# Side-chain changes in a nanobody against an archaeal nucleotidyl transferase domain

The target is a polymerase nucleotidyl transferase domain-containing protein from Archaea.

Target sequence: MEIIERRKKERTRIIEEAREWVSTLGFRLTVILIGSYARGDFNLWSDVDILLVSDVFQGNPLNRLKMVNPPPGYEVIPVNTYEFLENMRKKNVLIQEASKHGIILRDDLNLAKHLKKTEEQ

Starting nanobody sequence: EVQLVESGGGLVQPGGSLTLSCAASGFTFGPHLDAWYRQAPGKKRELVAAILGKSLRYYMDSVKGRFTISRDNAKNSVYLQMNSLRAEDTAVYYCARDGLFSSDDPSWGQGTLVTVSS

The two are predicted to dock like this:
């Protein structure tokens, strides 16, 4: 098996595992895979980086993380819609990465349109 | 409130290396974006590198493979390792921290000068 095919298979496996975890969350979400798995430059020690948008997220980010209980090896950024749009206005690197390389795993909130210039594939 | 203090700037020859440090004081709770920007005379400030959490990293194209951003949460510090320096890297380098759960503008340090010259 070529190294390229092994990496493609591993990336696909991680994406499918992320979709399965997301399906267990019982509230309205927009979910974007970001980071090295989204870009394709991951290694064996890479986290699965997830931008998670929902209006159920209010207050302290640690309390928000308890609501979703991410699997080991995940790094989850739990923002609400207002915070997502504010980061869009700021045009910070989180939004640039989500726009350029992000993979939409779920979009209940219809936010993918704000990232429209990032769907290069 | 977070205060940021950069250090490690100086004069270095082309091809040399330099490590910039950014010490943060005050509490930052939850996910935050730490970044290095630079501004050369007569130019706009530009994003050089950024780090979020353990693994999300961004680099501008001209520094990829030469610069490495890292973070030490125990020391509340952010670093920029700069290798294979070029004259075009000459600039004042600024550390910034942006809270992802606030509408507040980023916190900025005072800047540290890097000069790449023979």

All structures and binding effects described here are computed predictions, and none is an experimental observation.

1. For the binder carrying tyrosine 58 to tryptophan in CDR2, predicted association with the target is on par with the starting design, which serves as the reference. The start has no reliably modelled binding mode, whereas Trp58 rests against target Val93 and Glu97 and hydrogen bonds to the latter. These contacts bring no net advantage, and the change is not kept.

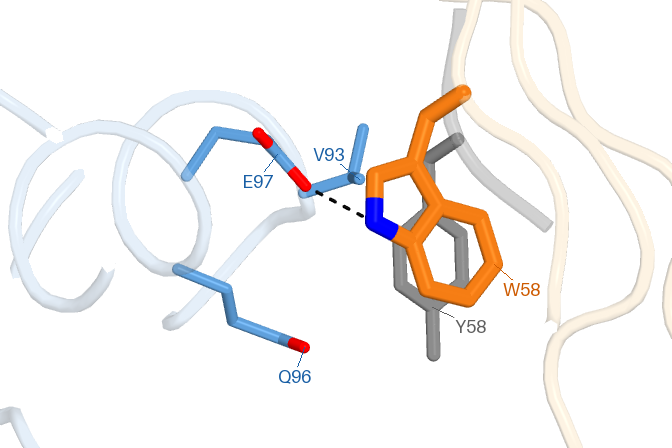
Tyrosine 58 to tryptophan, with the old side chain in gray, the new one in orange, and target Val93, Gln96 and Glu97 in blue. Throughout, dashed lines are the polar contacts of just the one model drawn; only those that persist from model to model count as bonds in the text.

2. Taken together, serine 55 to proline in CDR2 and glycine 99 to tyrosine in CDR3 appear to disfavor binding in the model. Neither this variant nor the reference can be placed on the target with confidence, so contacts cannot explain the decline. Both changes are dropped.

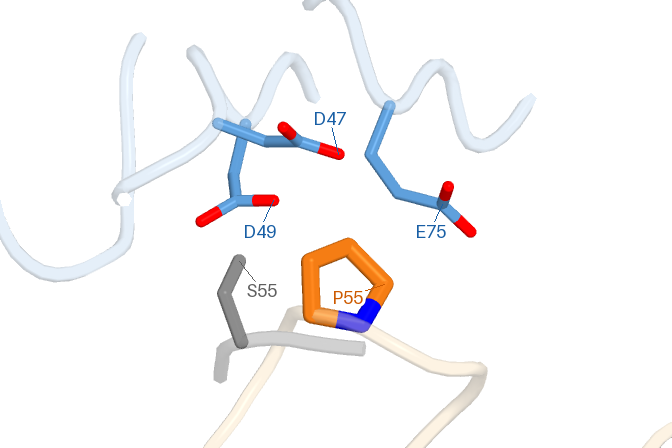
Serine 55 to proline, with target Asp47, Asp49 and Glu75.

3. The next variant carries aspartate 98 to glutamate and leucine 100 to isoleucine in CDR3; its predicted affinity roughly matches the reference. Both changes are conservative, preserving a negative charge and a hydrophobic side chain respectively. The binding mode remains uncertain, and the reference stands.

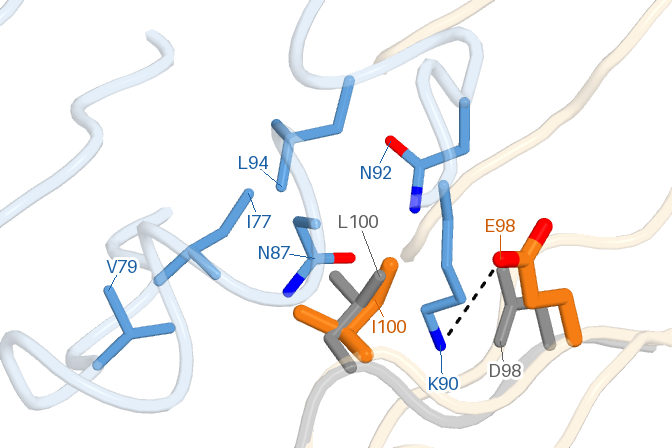
Aspartate 98 to glutamate and leucine 100 to isoleucine, with target Asn87, Lys90, Asn92 and Leu94 among the residues drawn.

4. For the binder carrying aspartate 98 to phenylalanine, predicted association is disfavored relative to the reference. A small acid in CDR3 gives way to a bulky aromatic ring, but without a dependable structure the loss cannot be traced to any contact. Binder Asp98 stays.

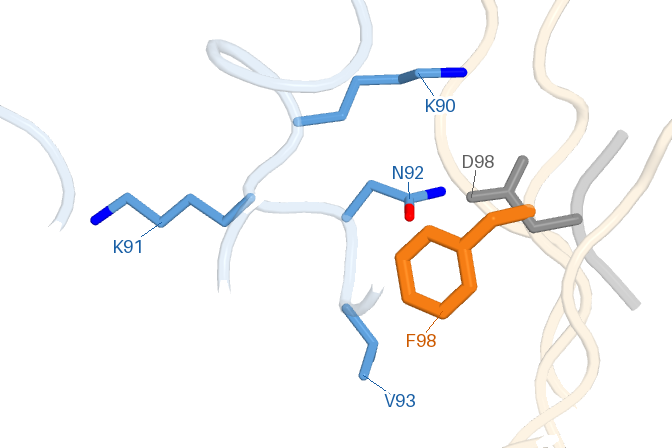
Aspartate 98 to phenylalanine, with target Lys90, Lys91, Asn92 and Val93.

5. Taken on its own, glycine 99 to asparagine in CDR3 is predicted to favor binding strongly. The binder now adopts a defined position, with the backbone of Asn99 hydrogen bonded to target Lys90. Glycine has the same backbone groups, so the benefit may be indirect: a less flexible residue could hold the loop in a shape that suits the target. This variant becomes the reference.

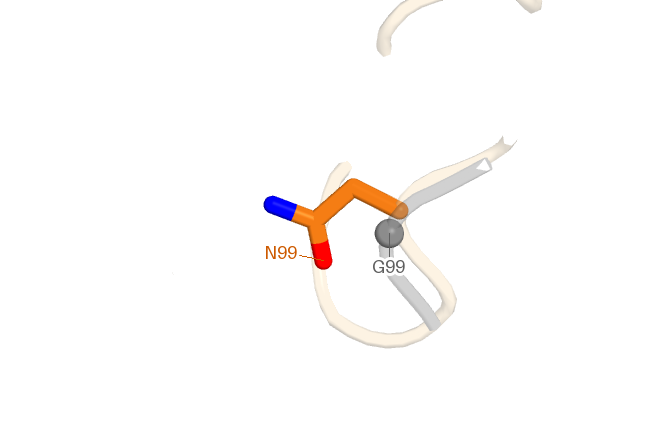
Glycine 99 to asparagine, with no target residue near enough to be drawn.

6. This step introduces phenylalanine 101 to tyrosine in CDR3; predicted affinity increases relative to the reference. Phe101 lies against target Pro61, Arg64, Pro78, Val79 and Glu83. Tyr101 trades the packing at Pro78 for a hydrogen bond to that residue's backbone and preserves the rest. The added hydroxyl probably gives a polar anchor to a ring that already fits, and the change is carried forward.

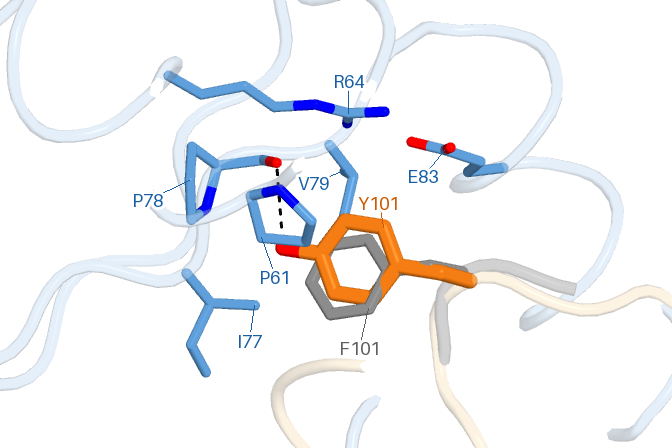
Phenylalanine 101 to tyrosine, with target Pro61, Arg64, Ile77, Pro78, Val79 and Glu83.

7. With phenylalanine 29 to leucine in CDR1 and leucine 56 to histidine in CDR2, modelled association is disfavored relative to the reference. Neither residue at position 29 makes lasting contact. Leu56 touches target Ile34 and Asp49, while His56 touches Gly35 and Asp49 and hydrogen bonds to the aspartate. Binder Ser55 loses its own bond to Asp49, suggesting that histidine merely displaces a polar partner while giving up hydrophobic contact. The pair is discarded.

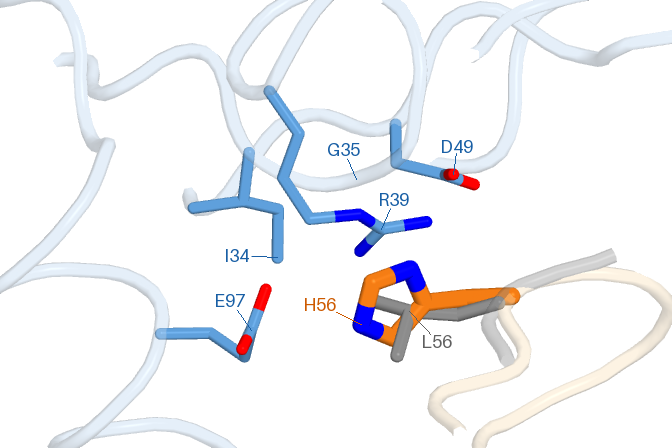
Leucine 56 to histidine, with target Ile34, Gly35, Arg39, Asp49 and Glu97.

8. In combination, leucine 52 to threonine in CDR2 and tyrosine 101 to leucine in CDR3 are predicted to disfavor binding severely. Leu52 sits against target Ile77, which the shorter, more polar Thr52 only grazes. Leu101 retains target Arg64 and Glu83 but loses Pro61, Val79 and the bond to Pro78. Binder Ser55 also loses its packing against target Asp47 and a hydrogen bond to Glu75. Either change could contribute, and neither is kept.

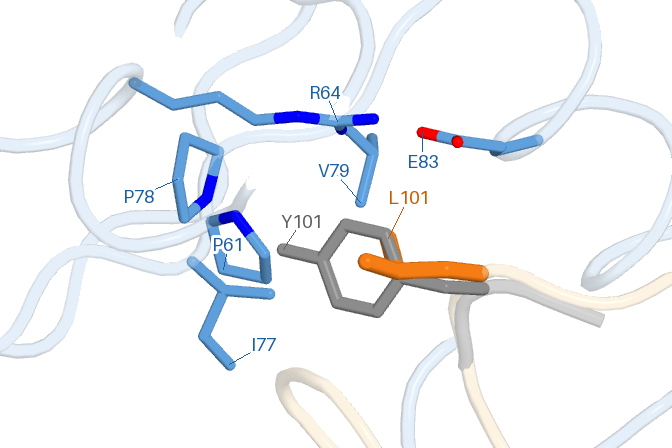
Tyrosine 101 to leucine, with target Pro61, Arg64, Ile77, Pro78, Val79 and Glu83.

9. The variant here is lysine 54 to arginine in CDR2; computed affinity is about level with the reference. Both residues form a salt bridge with target Asp47 and bond through their backbone to Glu75. Arginine additionally leans on Glu75 and hydrogen bonds to the backbone of target Tyr74, apparently adding little to what the two share. Lys54 is retained.

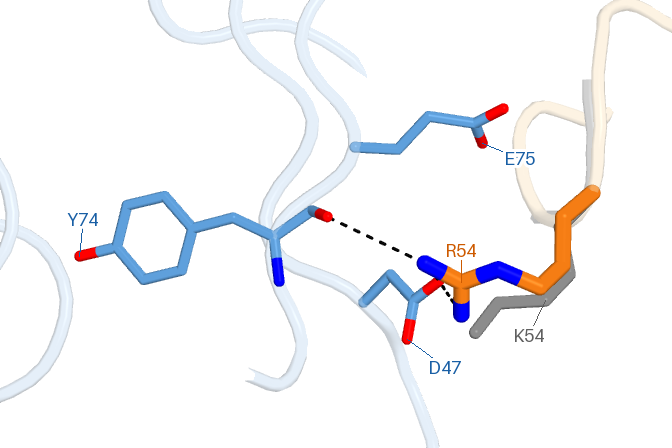
Lysine 54 to arginine, with target Asp47, Tyr74 and Glu75.

10. For the binder carrying proline 31 to tryptophan in CDR1 and tyrosine 58 to histidine in CDR2, predicted association is on par with the reference. Pro31 meets only target Pro61, whereas Trp31 also covers Leu65, Val76, Ile77 and Pro78. His58 stays against target Val93 and replaces packing at Glu97 with a hydrogen bond. The changes may offset each other or may each matter little, and the reference is unaltered.

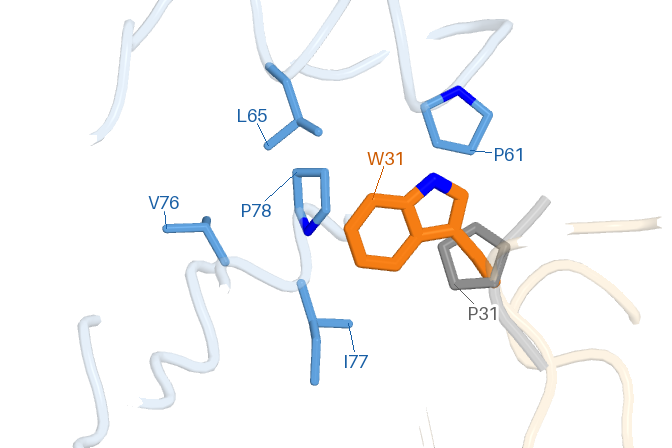
Proline 31 to tryptophan, with target Pro61, Leu65, Val76, Ile77 and Pro78.

11. Taken together, leucine 33 to phenylalanine in CDR1 and serine 55 to arginine in CDR2 appear to weaken modelled binding. Position 33 shifts from target Asn92 and Val93 to Val93 and Leu94. Ser55 hydrogen bonds to target Asp47, Asp49 and Glu75, but Arg55 bonds instead to the backbone of Trp45 while still touching Asp47. Despite its complementary charge, arginine may be too long for this acidic site. Binder Leu56 also leaves target Ile34, and binder Lys64 approaches the similarly charged target Arg39. The pair is dropped.

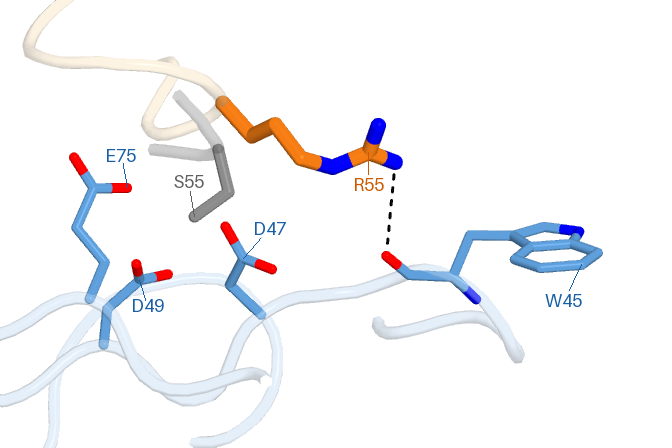
Serine 55 to arginine, with target Trp45, Asp47, Asp49 and Glu75.

12. This step combines alanine 50 to methionine and arginine 57 to glutamine in CDR2; predicted affinity decreases relative to the reference. Position 50 still meets target Val93, and the backbone at 57 still bonds to target Arg39. Nearby, however, binder Leu33 moves from target Asn92 to Leu94, and binder Leu56 and Tyr58 lose target Ile34 and Val93 respectively. Crowding by methionine and the loss of a positive charge are both plausible causes. The reference stands.

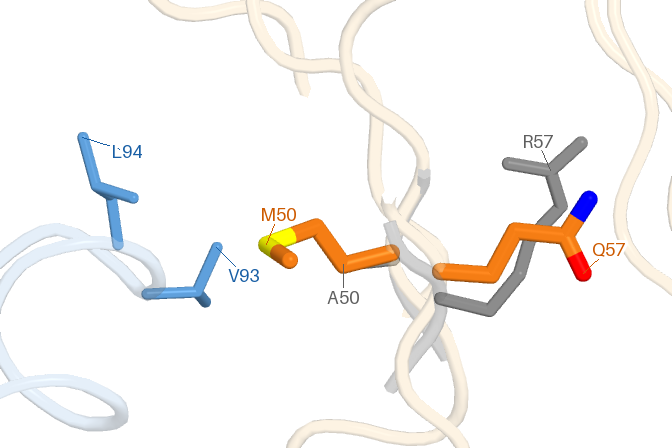
Alanine 50 to methionine and arginine 57 to glutamine, with target Val93 and Leu94.

13. With serine 55 to glutamine in CDR2 and leucine 100 to serine in CDR3, predicted association is heavily disfavored. In the reference, Ser55 bonds to the target's acidic cluster, while Leu100 rests on target Leu94 and bonds through its backbone to Asn87. The variant has no reliable placement, perhaps because a close polar fit and a hydrophobic contact are disturbed at once. Neither change is retained.

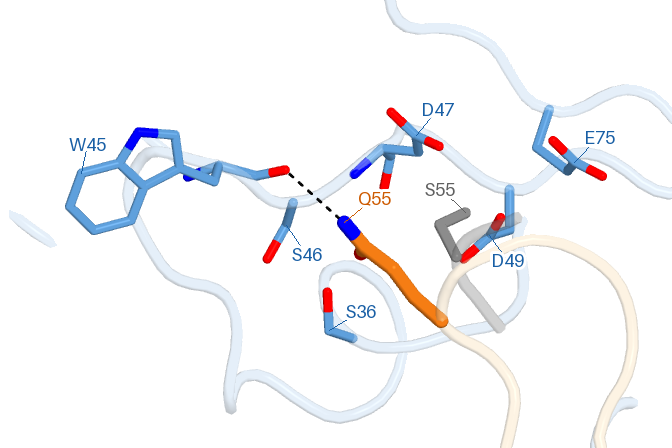
Serine 55 to glutamine, with target Ser36, Trp45, Ser46, Asp47, Asp49 and Glu75.

14. As a pair, proline 31 to isoleucine in CDR1 and glycine 53 to leucine in CDR2 are predicted to favor binding. Ile31 touches target Pro61 just as proline does. Gly53 scarcely reaches target Glu75, whereas Leu53 lies against both Glu75 and Ile77, and binder Leu100 gains packing with target Asn87. Filling space over the target strand is a plausible explanation, although the effects of the changes are not separated. Both enter the reference.

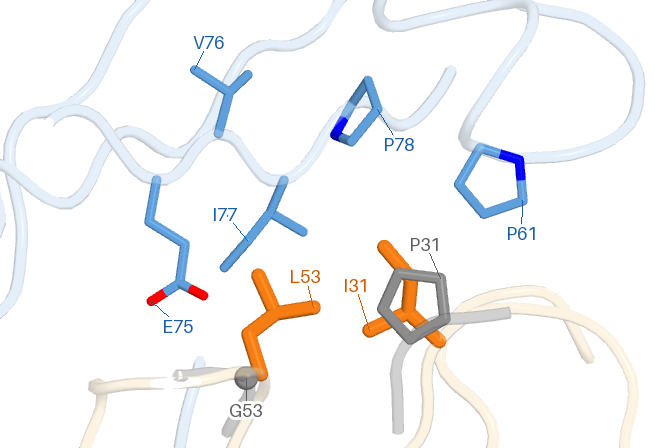
Proline 31 to isoleucine and glycine 53 to leucine, with target Pro61, Glu75, Val76, Ile77 and Pro78.

15. The next variant carries phenylalanine 29 to leucine in CDR1 and leucine 56 to valine in CDR2; computed affinity rises above the reference. The smaller residues make no persistent contact, giving up target Asn60 at position 29 and target Ile34 and Asp49 at position 56. Binder Ser55 also loses target Asp47 and its backbone bond to Glu75. In exchange, binder Arg57 gains salt bridges with target Asp49 and Glu97. Valine may leave room for its neighbor to reach these acids, though it is never tested alone. Both changes are carried forward.

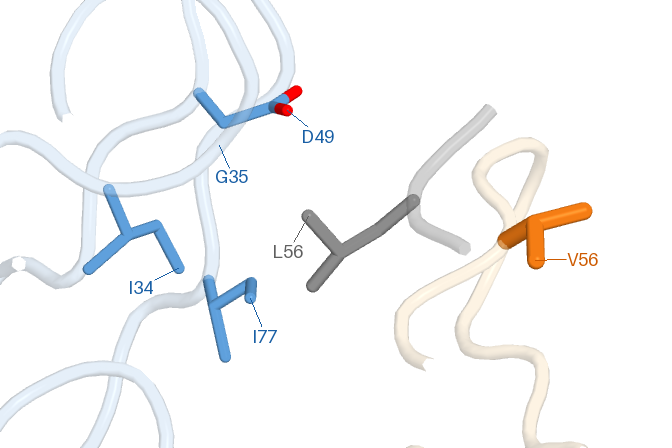
Leucine 56 to valine, with target Ile34, Gly35, Asp49 and Ile77.

16. For the binder carrying arginine 57 to tyrosine in CDR2 and leucine 100 to serine in CDR3, predicted association falls far below the reference. Arg57 pairs with target Asp49, Glu75 and Glu97, and Leu100 sits against target Asn87 and Leu94. Tyrosine lacks the charge and serine the hydrophobic bulk, and the variant has no well-defined binding mode. Ser100 also accompanies the large decline in step 13, which casts suspicion on it without isolating it. The pair is discarded.

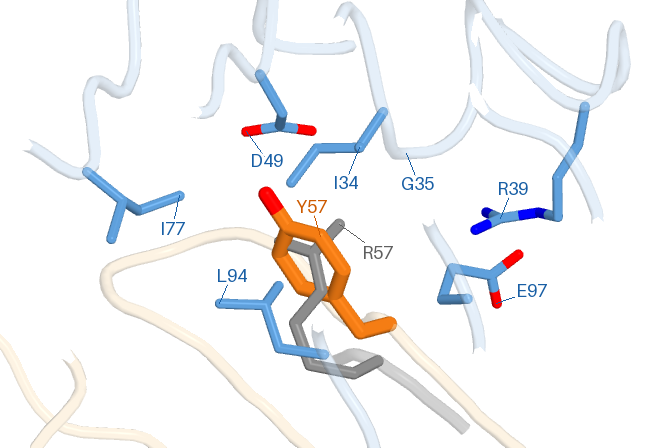
Arginine 57 to tyrosine, with target Arg39, Asp49, Ile77, Leu94 and Glu97 among the residues drawn.

17. Taken together, leucine 33 to isoleucine in CDR1 and tyrosine 101 to leucine in CDR3 appear to disfavor binding in the model. Ile33 preserves the contacts with target Asn92 and Val93. Leu101 still reaches target Pro61, Arg64 and Glu83 but loses Val79 and the bond to Pro78, while binder Ile31 gains target Ile77. As in step 8, the result is consistent with a preference for tyrosine's ring and hydroxyl. Neither change is kept.

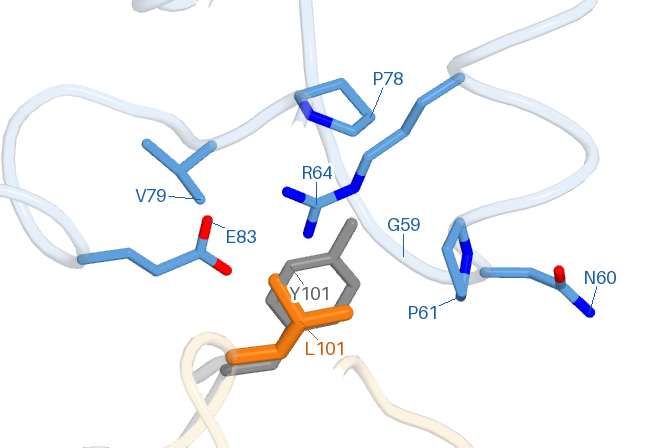
Tyrosine 101 to leucine, with target Pro61, Arg64, Pro78, Val79 and Glu83 among the residues drawn.

The best design overall is the reference established in step 15, which has a confidently modelled interface and is predicted to bind far better than the start. It carries phenylalanine 29 to leucine, proline 31 to isoleucine, glycine 53 to leucine, leucine 56 to valine, glycine 99 to asparagine and phenylalanine 101 to tyrosine.

Final nanobody sequence: EVQLVESGGGLVQPGGSLTLSCAASGFTLGIHLDAWYRQAPGKKRELVAAILLKSVRYYMDSVKGRFTISRDNAKNSVYLQMNSLRAEDTAVYYCARDNLYSSDDPSWGQGTLVTVSS

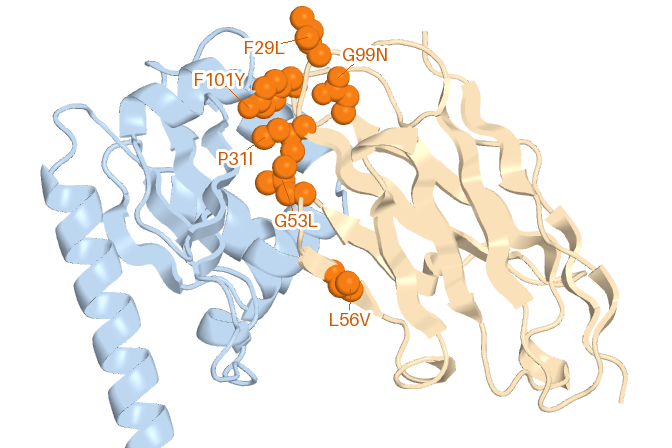
The whole final complex, with the target in pale blue, the binder in pale orange, and side chains that differ from the start as orange spheres.

The predictions favor a binder whose CDR3 follows the target helix around Asn87, Arg89 and Lys90, held by backbone hydrogen bonds and by a salt bridge from binder Asp98 to target Lys90. Within that loop they favor asparagine over glycine at 99, a hydrophobic side chain at 100, and tyrosine at 101 to combine ring packing with a bond to the backbone of target Pro78.

In CDR2, the favored arrangement meets the acidic target residues Asp49, Glu75 and Glu97 with arginine at 57, beside a compact residue at 56 and a small hydrogen-bonding serine at 55. Lysine and arginine serve about equally at 54. Binder Leu52 and Leu53 cover the target strand at Ile77 and Glu75, while binder Leu33, Ala50 and framework Leu47 gather around target Val93.

The changes to avoid, mostly inferred from paired variants, are longer side chains at 55, small polar residues at 52 or 100, uncharged residues at 57, leucine at 101, and extra bulk at 33, 50 or 98. Additional contacts alone do not ensure higher predicted affinity, as the variants with Trp31 and Arg54 show.